# Shaping a nanobody against Campylobacter lactoferrin binding protein

Methionine stands out at this site on the lactoferrin binding protein of Campylobacter. Its flexible, oily side chain recurs across a mostly helical surface, with acidic residues nearby.

Target sequence: MKKSLLFVALCAFAGQLAAAEMPAACEEYKKVSYDFIDSMAKQAQAQGKKDFDVAATKKEFEADYASIKKMSKEEQESTCNQGIAEVKELENMLKMMGSIK

Starting nanobody: QVQLQESGGGLVQAGGSLRLSCAASGNTFSLGAQGWYRQAPGKEREFVAGIFKADGGYADSVKGRFTISRDNAKNTVYLQMNSLKPEDTAVYYCAAFDLYSLRMYWGQGTQVTVSS

Computed backbone of the complex, before any changes:
């Protein structure tokens, strides 16, 4: 569906003991994504802005995450590491633009 | 679902100017921050300029020489590069963030070569 989710590179796979759980990288991806969404929501509310739709963003994240759950453990880890890097790069871009601290 | 296409790169002498374009197509409704990165041979990709709403921001190495702007009707972001230096030689990549999915989209890059 999304191109970024289709570019999965090989990597270490999670152990079979975590067959029902997502790799650690994916728990981190969820954490950094939610932290970012919540930070942007607080900033938008403080400024009275409507530019950042929190509910839509969380809904899209959950849809992406559900599709990641369908991947192999190796693909999950690679996809989630890419997602972490992308959220951090967005934060860096906004900081360099003076839009956030 | 979002595709970015750069254009406007090329060879130019030091002191010259180029204007890069980045046309966005597909489902662009939720795109928020957009910008330019560059990567010289053997170096890491670095931020050049970004635009969010009407506010632009720049890396220190390009401030005063480069200007980012956006034409919303054309879904196109521009990078006006003036007073070019050999150190500006790189592949320039357009990037966009979808605020809906928190995903980055990248163009394929356009080569800018500044001769001394």
């Amino acid at each position: 569906m999304k191109k970024s989710l289709l570019f999965v590179a090989l990597c270490a796979f999670a152990g079979q003991l975590a067959a029902a759980e997502m790799p650690a990288a994916c728990e981190e991806y969820k954490k950094v994504s939610y932290d970012f969404i919540d930070s942007m929501a607080k900033q938008a509310q403080a400024q009275g802005k409507k530019d950042f739709d929190v509910a839509a963003t969380k809904k899209e994240f959950e849809a992406d995450y559900a599709s990641i759950k369908k991947m192999s453990k190796e693909e999950q880890e690679s996809t989630c590491n890419q997602g972490i890097a992308e959220v951090k790069e967005l934060e860096n871009m906004l900081k360099m633009m003076g839009s956030i601290k | 679902q979002v595709q970015l296409q750069e254009s406007g790169g090329g060879l130019v002498q030091a002191g010259g100017s180029l204007r890069l374009s980045c046309a966005a197509s597909g489902n662009t409704f939720s795109l928020g921050a957009q910008g330019w990165y560059r990567q010289a041979p053997g170096k890491e990709r670095e931020f050049v300029a970004g635009i969010f709403k009407a506010d632009g921001g720049y890396a220190d190495s390009v401030k005063g020489r480069f200007t980012i702007s956006r034409d919303n009707a054309k879904n196109t972001v521009y990078l006006q590069m003036n007073s070019l230096k050999p150190e500006d030689t790189a592949v320039y990549y357009c990037a966009a963030f979808d605020l809906y999915s928190l995903r980055m989209y990248w163009g394929q890059g356009t080569q800018v070569t500044v001769s001394s």

All structures and outcomes here were computed, with each substitution's effect inferred from a predicted complex rather than measured. Numbering is sequential along each chain, not by an antibody scheme.

In the starting nanobody, the first lead, framework Y37 hydrogen-bonded to target E89, and F47 lay against target M93 and M96. CDR2 reached target D51, L94 and M97, while CDR3 stretched from target F36 and I37 to E60 and E86–M93.

## Trial 1: L99K/Y100K

The CDR3 substitutions L99K/Y100K weakened predicted binding. Binder L99 had grazed target T57, and Y100 had rested on target A56 and E60. The variant could not be placed reliably, so although lysines might seem suited to an acidic neighborhood, there were no new contacts to interpret.

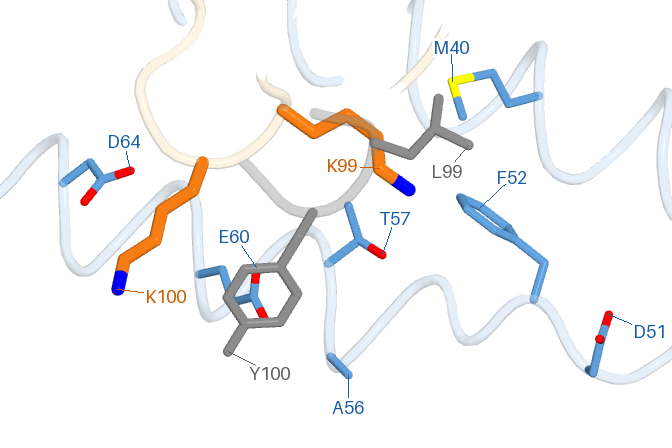
L99K/Y100K near target A56, T57 and E60, with old side chains in gray, new ones in orange and target residues in blue. The close-ups each come from a single predicted structure, whose polar contacts are dashed; a bond that most other predictions lack is treated as absent in the text.

## Trial 2: F52S/L99M

With F52S/L99M, predicted binding was essentially unchanged. In CDR2, serine gave up the ring's packing on target L94 and only brushed M97. Binder M99, however, reached target M40 and F52, and binder D55 gained a hydrogen bond to target S99. Gains may have offset losses, and the lead stayed as it was.

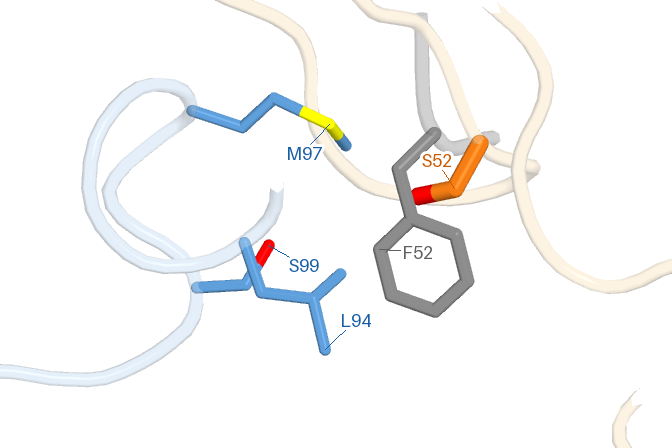
F52S beside target L94, M97 and S99.

## Trial 3: G50N/S101A

G50N/S101A was expected to reduce affinity. Binder G50 in CDR2 had lightly touched target M97, as S101 in CDR3 had target E60 and D64. No dependable pose emerged. Asparagine may have crowded the methionine, or the serine hydroxyl may have been missed.

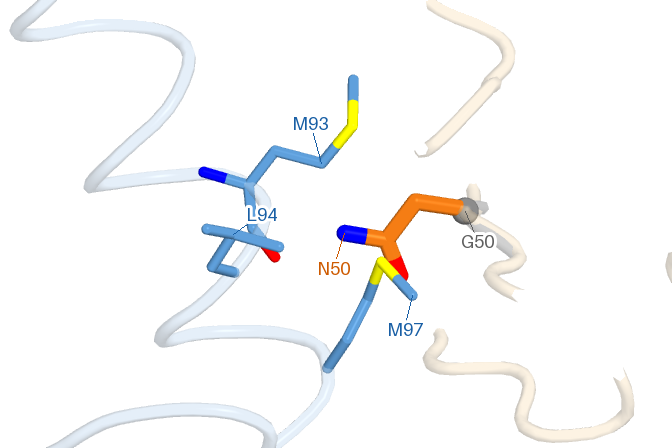
G50N, laid onto the earlier pose, near target M93, L94 and M97.

## Trial 4: L102S/M104L

Predicted binding was weaker with L102S/M104L, both in CDR3. Binder L102 had nestled against target F36, I37 and T57, and M104 against target E86 and E89. The variant's placement was uncertain. A small polar serine would plausibly leave that hydrophobic patch uncovered, though M104L may share the blame.

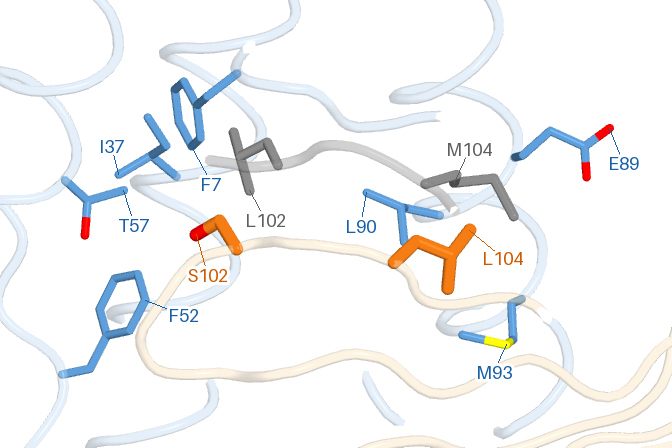
L102S/M104L near target I37, T57 and E89.

## Trial 5: G57A/Y100R

G57A/Y100R strengthened predicted binding. In CDR2, alanine's methyl group turned a glancing contact with target M96 and M97 into packing, a natural fit for these nonpolar side chains. Binder R100 lay on target A56 and E60 as tyrosine had, with complementary charge but no salt bridge. Binder F52 also settled against target S99, and D55 against target M97. Both substitutions entered the current lead.

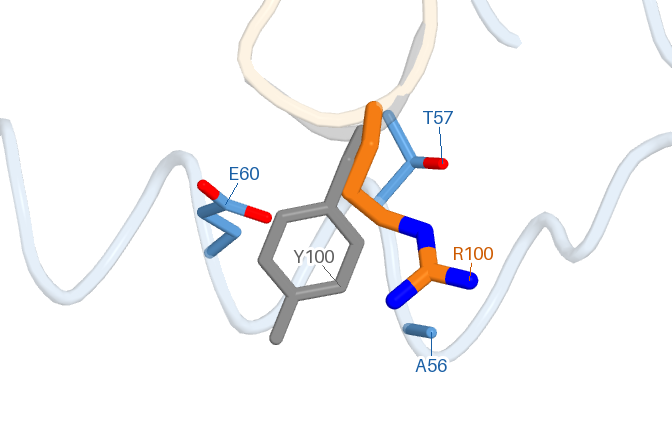
Y100R beside target A56, T57 and E60.

## Trial 6: R100K/S101T

Relative to this new lead, R100K/S101T was expected to reduce affinity. Lysine only skimmed target T57 and E60, threonine made no lasting contact, and binder R103 lost its salt bridge to target E86. Positive charge alone seemed insufficient at binder position 100, although S101T confounded the comparison.

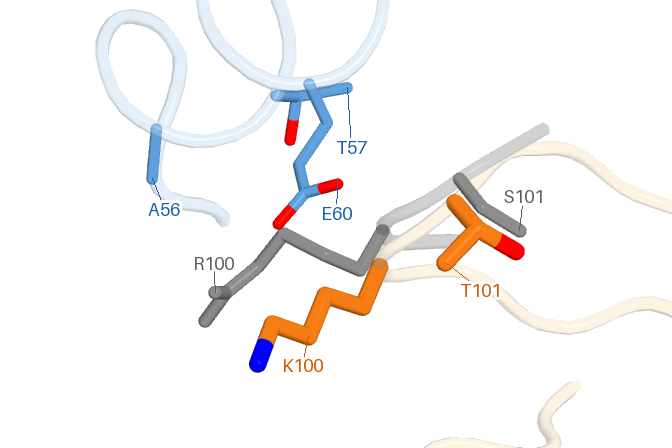
R100K/S101T near target A56, T57 and E60.

## Trial 7: G50Q/K53R

The CDR2 pair G50Q/K53R made predicted binding far weaker. Binder G50 had sat just against target M93 and M97, while K53 formed a salt bridge with target D51 near the like-charged K49. No credible complex was predicted. Since arginine preserves the charge, crowding by glutamine was a plausible but unproven cause.

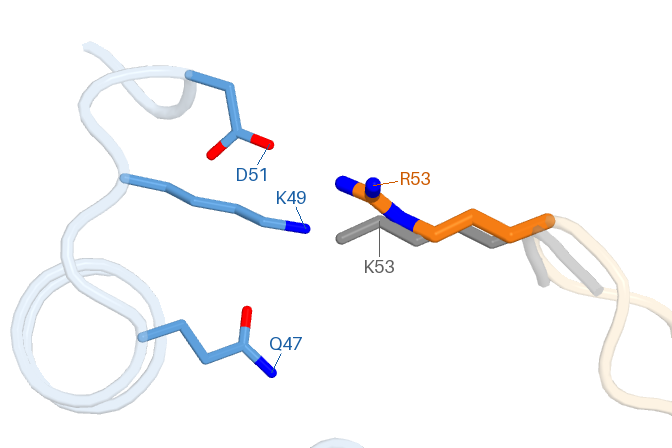
K53R, laid onto the earlier pose, near target Q47, K49 and D51.

## Trial 8: G50R/F97V

For G50R/F97V, predicted binding was weaker. The nanobody adopted a different pose, in which R50 formed a salt bridge with target E89 and lay along N92, M93 and M96. In CDR3, F97 had packed on target E86 and L90, whereas valine met L90, M93 and M97. The shift suggested that the original arrangement had little room at binder position 50.

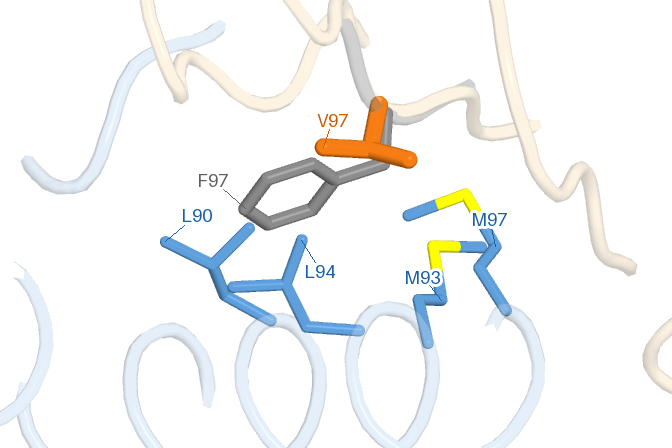
F97V, with the old binder laid onto the new pose, near target L90, M93, L94 and M97.

## Trial 9: G56T/F97W

G56T/F97W was expected to enhance affinity. Tryptophan packed on target E89, L90 and M93 and hydrogen-bonded to the backbone of E86, which phenylalanine's ring, lacking an NH, cannot do. In CDR2, T56 merely grazed target M97, as glycine had, making W97 the likelier contributor. Binder S101 also closed onto target E60, although R103 lost its salt bridge and M104 its packing on target E89. The pair joined the current lead.

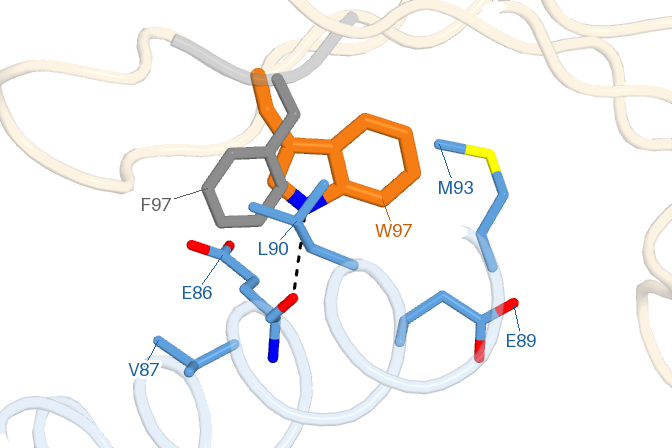
F97W beside target E86, E89, L90 and M93.

## Trial 10: R100M/S101K

Predicted binding weakened with R100M/S101K. Methionine retained the packing on target A56 and E60 but lacked arginine's charge. Binder K101 scarcely met E60, where serine had fitted closely, and L102 lost contact with target V87. New packing of binder L99 on target L90 apparently did not compensate.

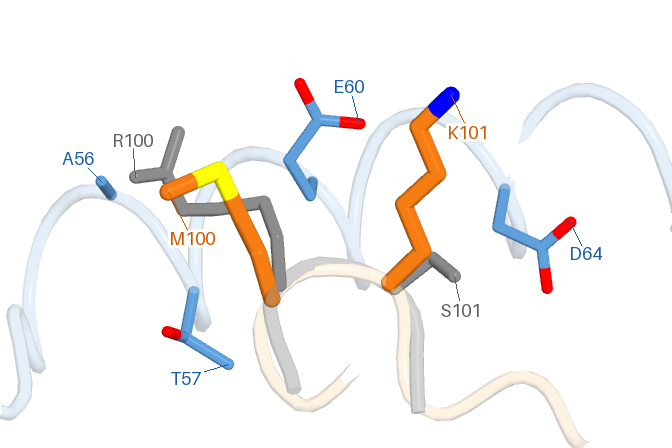
R100M/S101K near target A56, T57, E60 and D64.

## Trial 11: F52Y/R103K

F52Y/R103K gave stronger predicted binding. Tyrosine kept the ring's contacts with target L94, M97 and S99 and extended to M40. In CDR3, R103 had only brushed target E86, whereas lysine formed a salt bridge with target D64. Either gain could have mattered, and both substitutions were carried into the current lead.

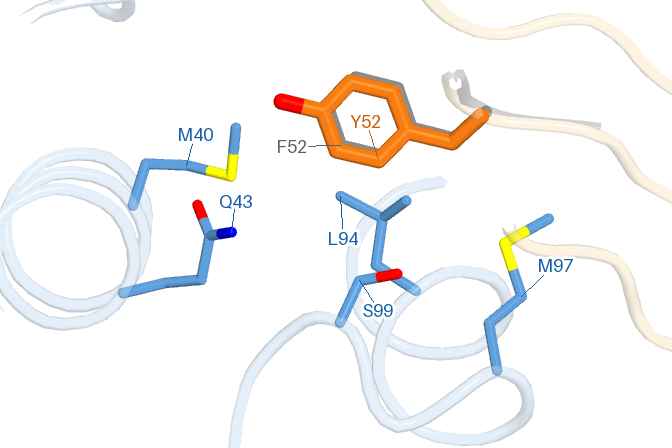
F52Y beside target M40, L94, M97 and S99.

## Trial 12: A54G/S101K

A54G/S101K was expected to reduce affinity. Neither alanine nor glycine at this CDR2 position held a steady target contact, while K101 again loosened the fit against target E60. That pointed toward the lysine, though glycine could also have made the loop more flexible.

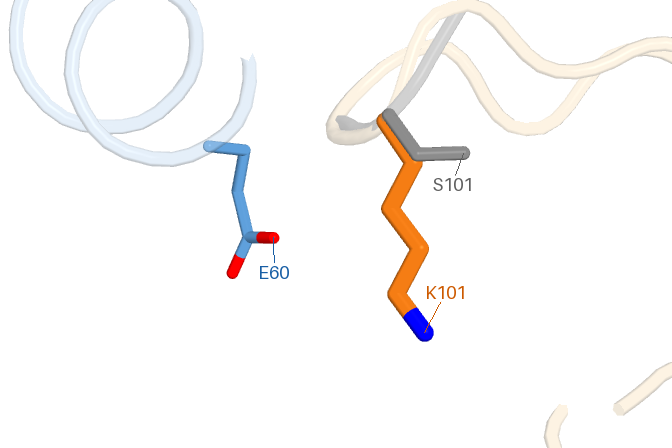
S101K beside target E60.

## Trial 13: D55L/S101K

Predicted binding was much weaker with D55L/S101K. Leucine packed on target M97 and S99 but could not reproduce aspartate's hydrogen bond to S99. Binder K101 hardly reached target E60, and L102 lost target V87. The drop exceeded those of the earlier S101K pairs, suggesting that the hydrogen bond mattered.

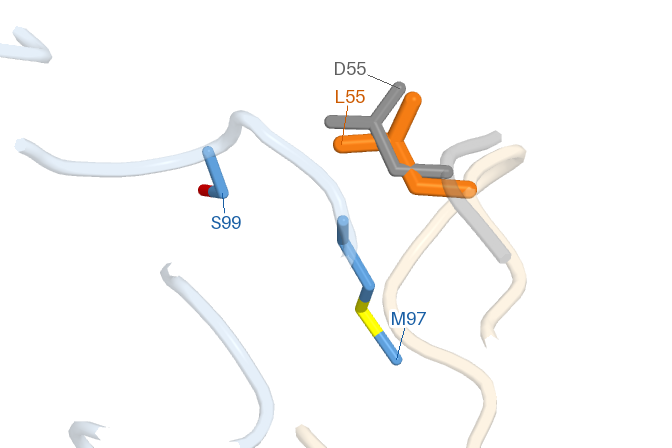
D55L beside target M97 and S99.

## Trial 14: Y52R/W97F

Y52R/W97F weakened predicted binding. Arginine gained a salt bridge to target D51 and kept M97, but abandoned M40, L94 and S99. Phenylalanine preserved the packing on target E89, L90 and M93 without the hydrogen bond to E86. Binder R100 also slipped off target E60. The new ion pair, and extra packing by binder L99 and M104, seemed poor compensation.

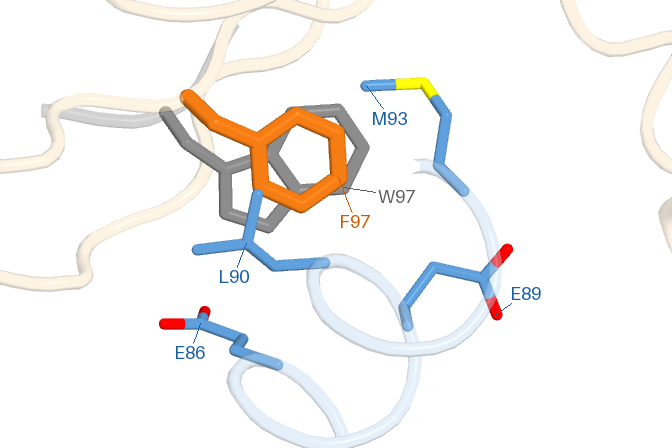
W97F beside target E86, E89, L90 and M93.

## Trial 15: A57N/S101D

A57N/S101D was expected to reduce affinity sharply. Binder A57 had fitted against target M96 and M97, and S101 against target E60. The variant had no trustworthy pose. Asparagine may have been too large and polar for the methionines, and aspartate may have been repelled by the glutamate.

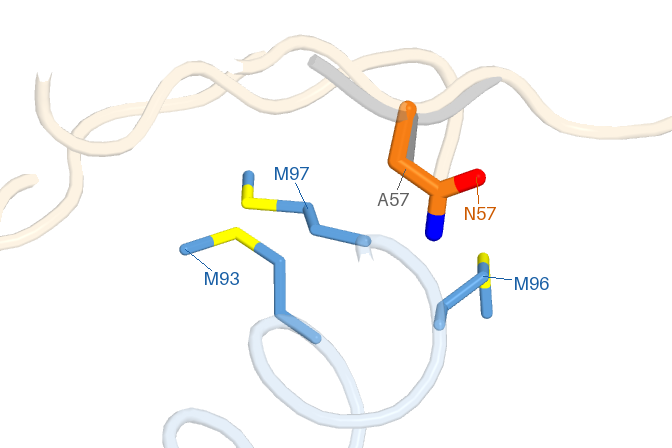
A57N, laid onto the earlier pose, near target M93, M96 and M97.

## Trial 16: K53H/S101K

With K53H/S101K, predicted binding was weaker. Histidine, shorter and mostly uncharged, replaced the salt bridge to target D51 with a faint touch. Binder K101 once more sat loosely by target E60, so both substitutions may have contributed.

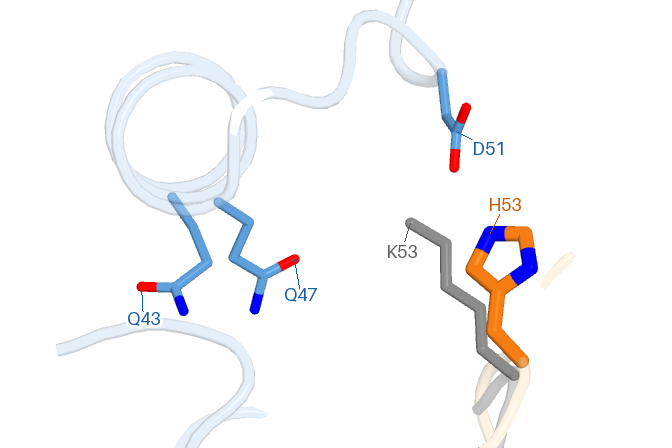
K53H near target Q43, Q47 and D51.

## The resulting design

The best design came from trial 11 and carried F52Y/G56T/G57A/F97W/Y100R/R103K. Its interface was modelled with confidence, and its predicted binding was far stronger than the starting nanobody's.

Its sequence: QVQLQESGGGLVQAGGSLRLSCAASGNTFSLGAQGWYRQAPGKEREFVAGIYKADTAYADSVKGRFTISRDNAKNTVYLQMNSLKPEDTAVYYCAAWDLRSLKMYWGQGTQVTVSS

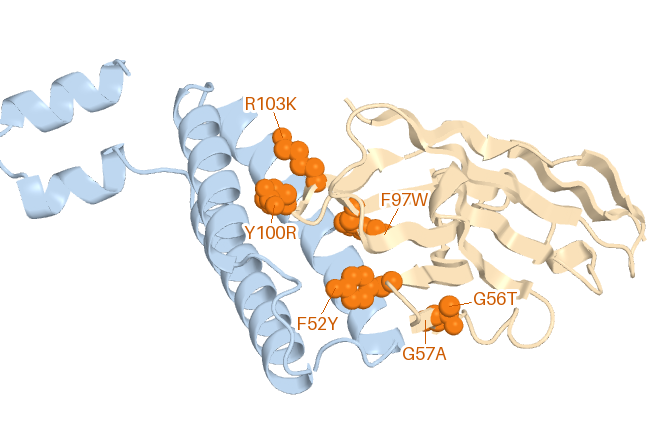
The whole complex, with the target in pale blue, the binder in pale orange and side chains that differ from the start as orange spheres.

## What this target wants

The predictions favored hydrophobic cover for the methionine-rich surface. Binder W97 covered target L90 and M93 while hydrogen-bonding to the E86 backbone, and Y52 spanned target M40, L94 and M97. Binder F47 and the small A57 met the methionines, and L102 covered target F36 and I37.

Around that core, they favored well-placed polar partners: binder K53 for target D51, K103 for D64, D55 for S99 and Y37 for E89. Near target E60, the preferred pair was a long, positive R100 beside a small S101.

The predictions disfavored variants that enlarged binder G50, replaced S101, put polar residues at 57 or 102, or gave up the polar contacts of K53, D55 or W97. Adding lysines near acidic residues was no general remedy. Because every trial paired its substitutions, these preferences for individual positions remain inferences.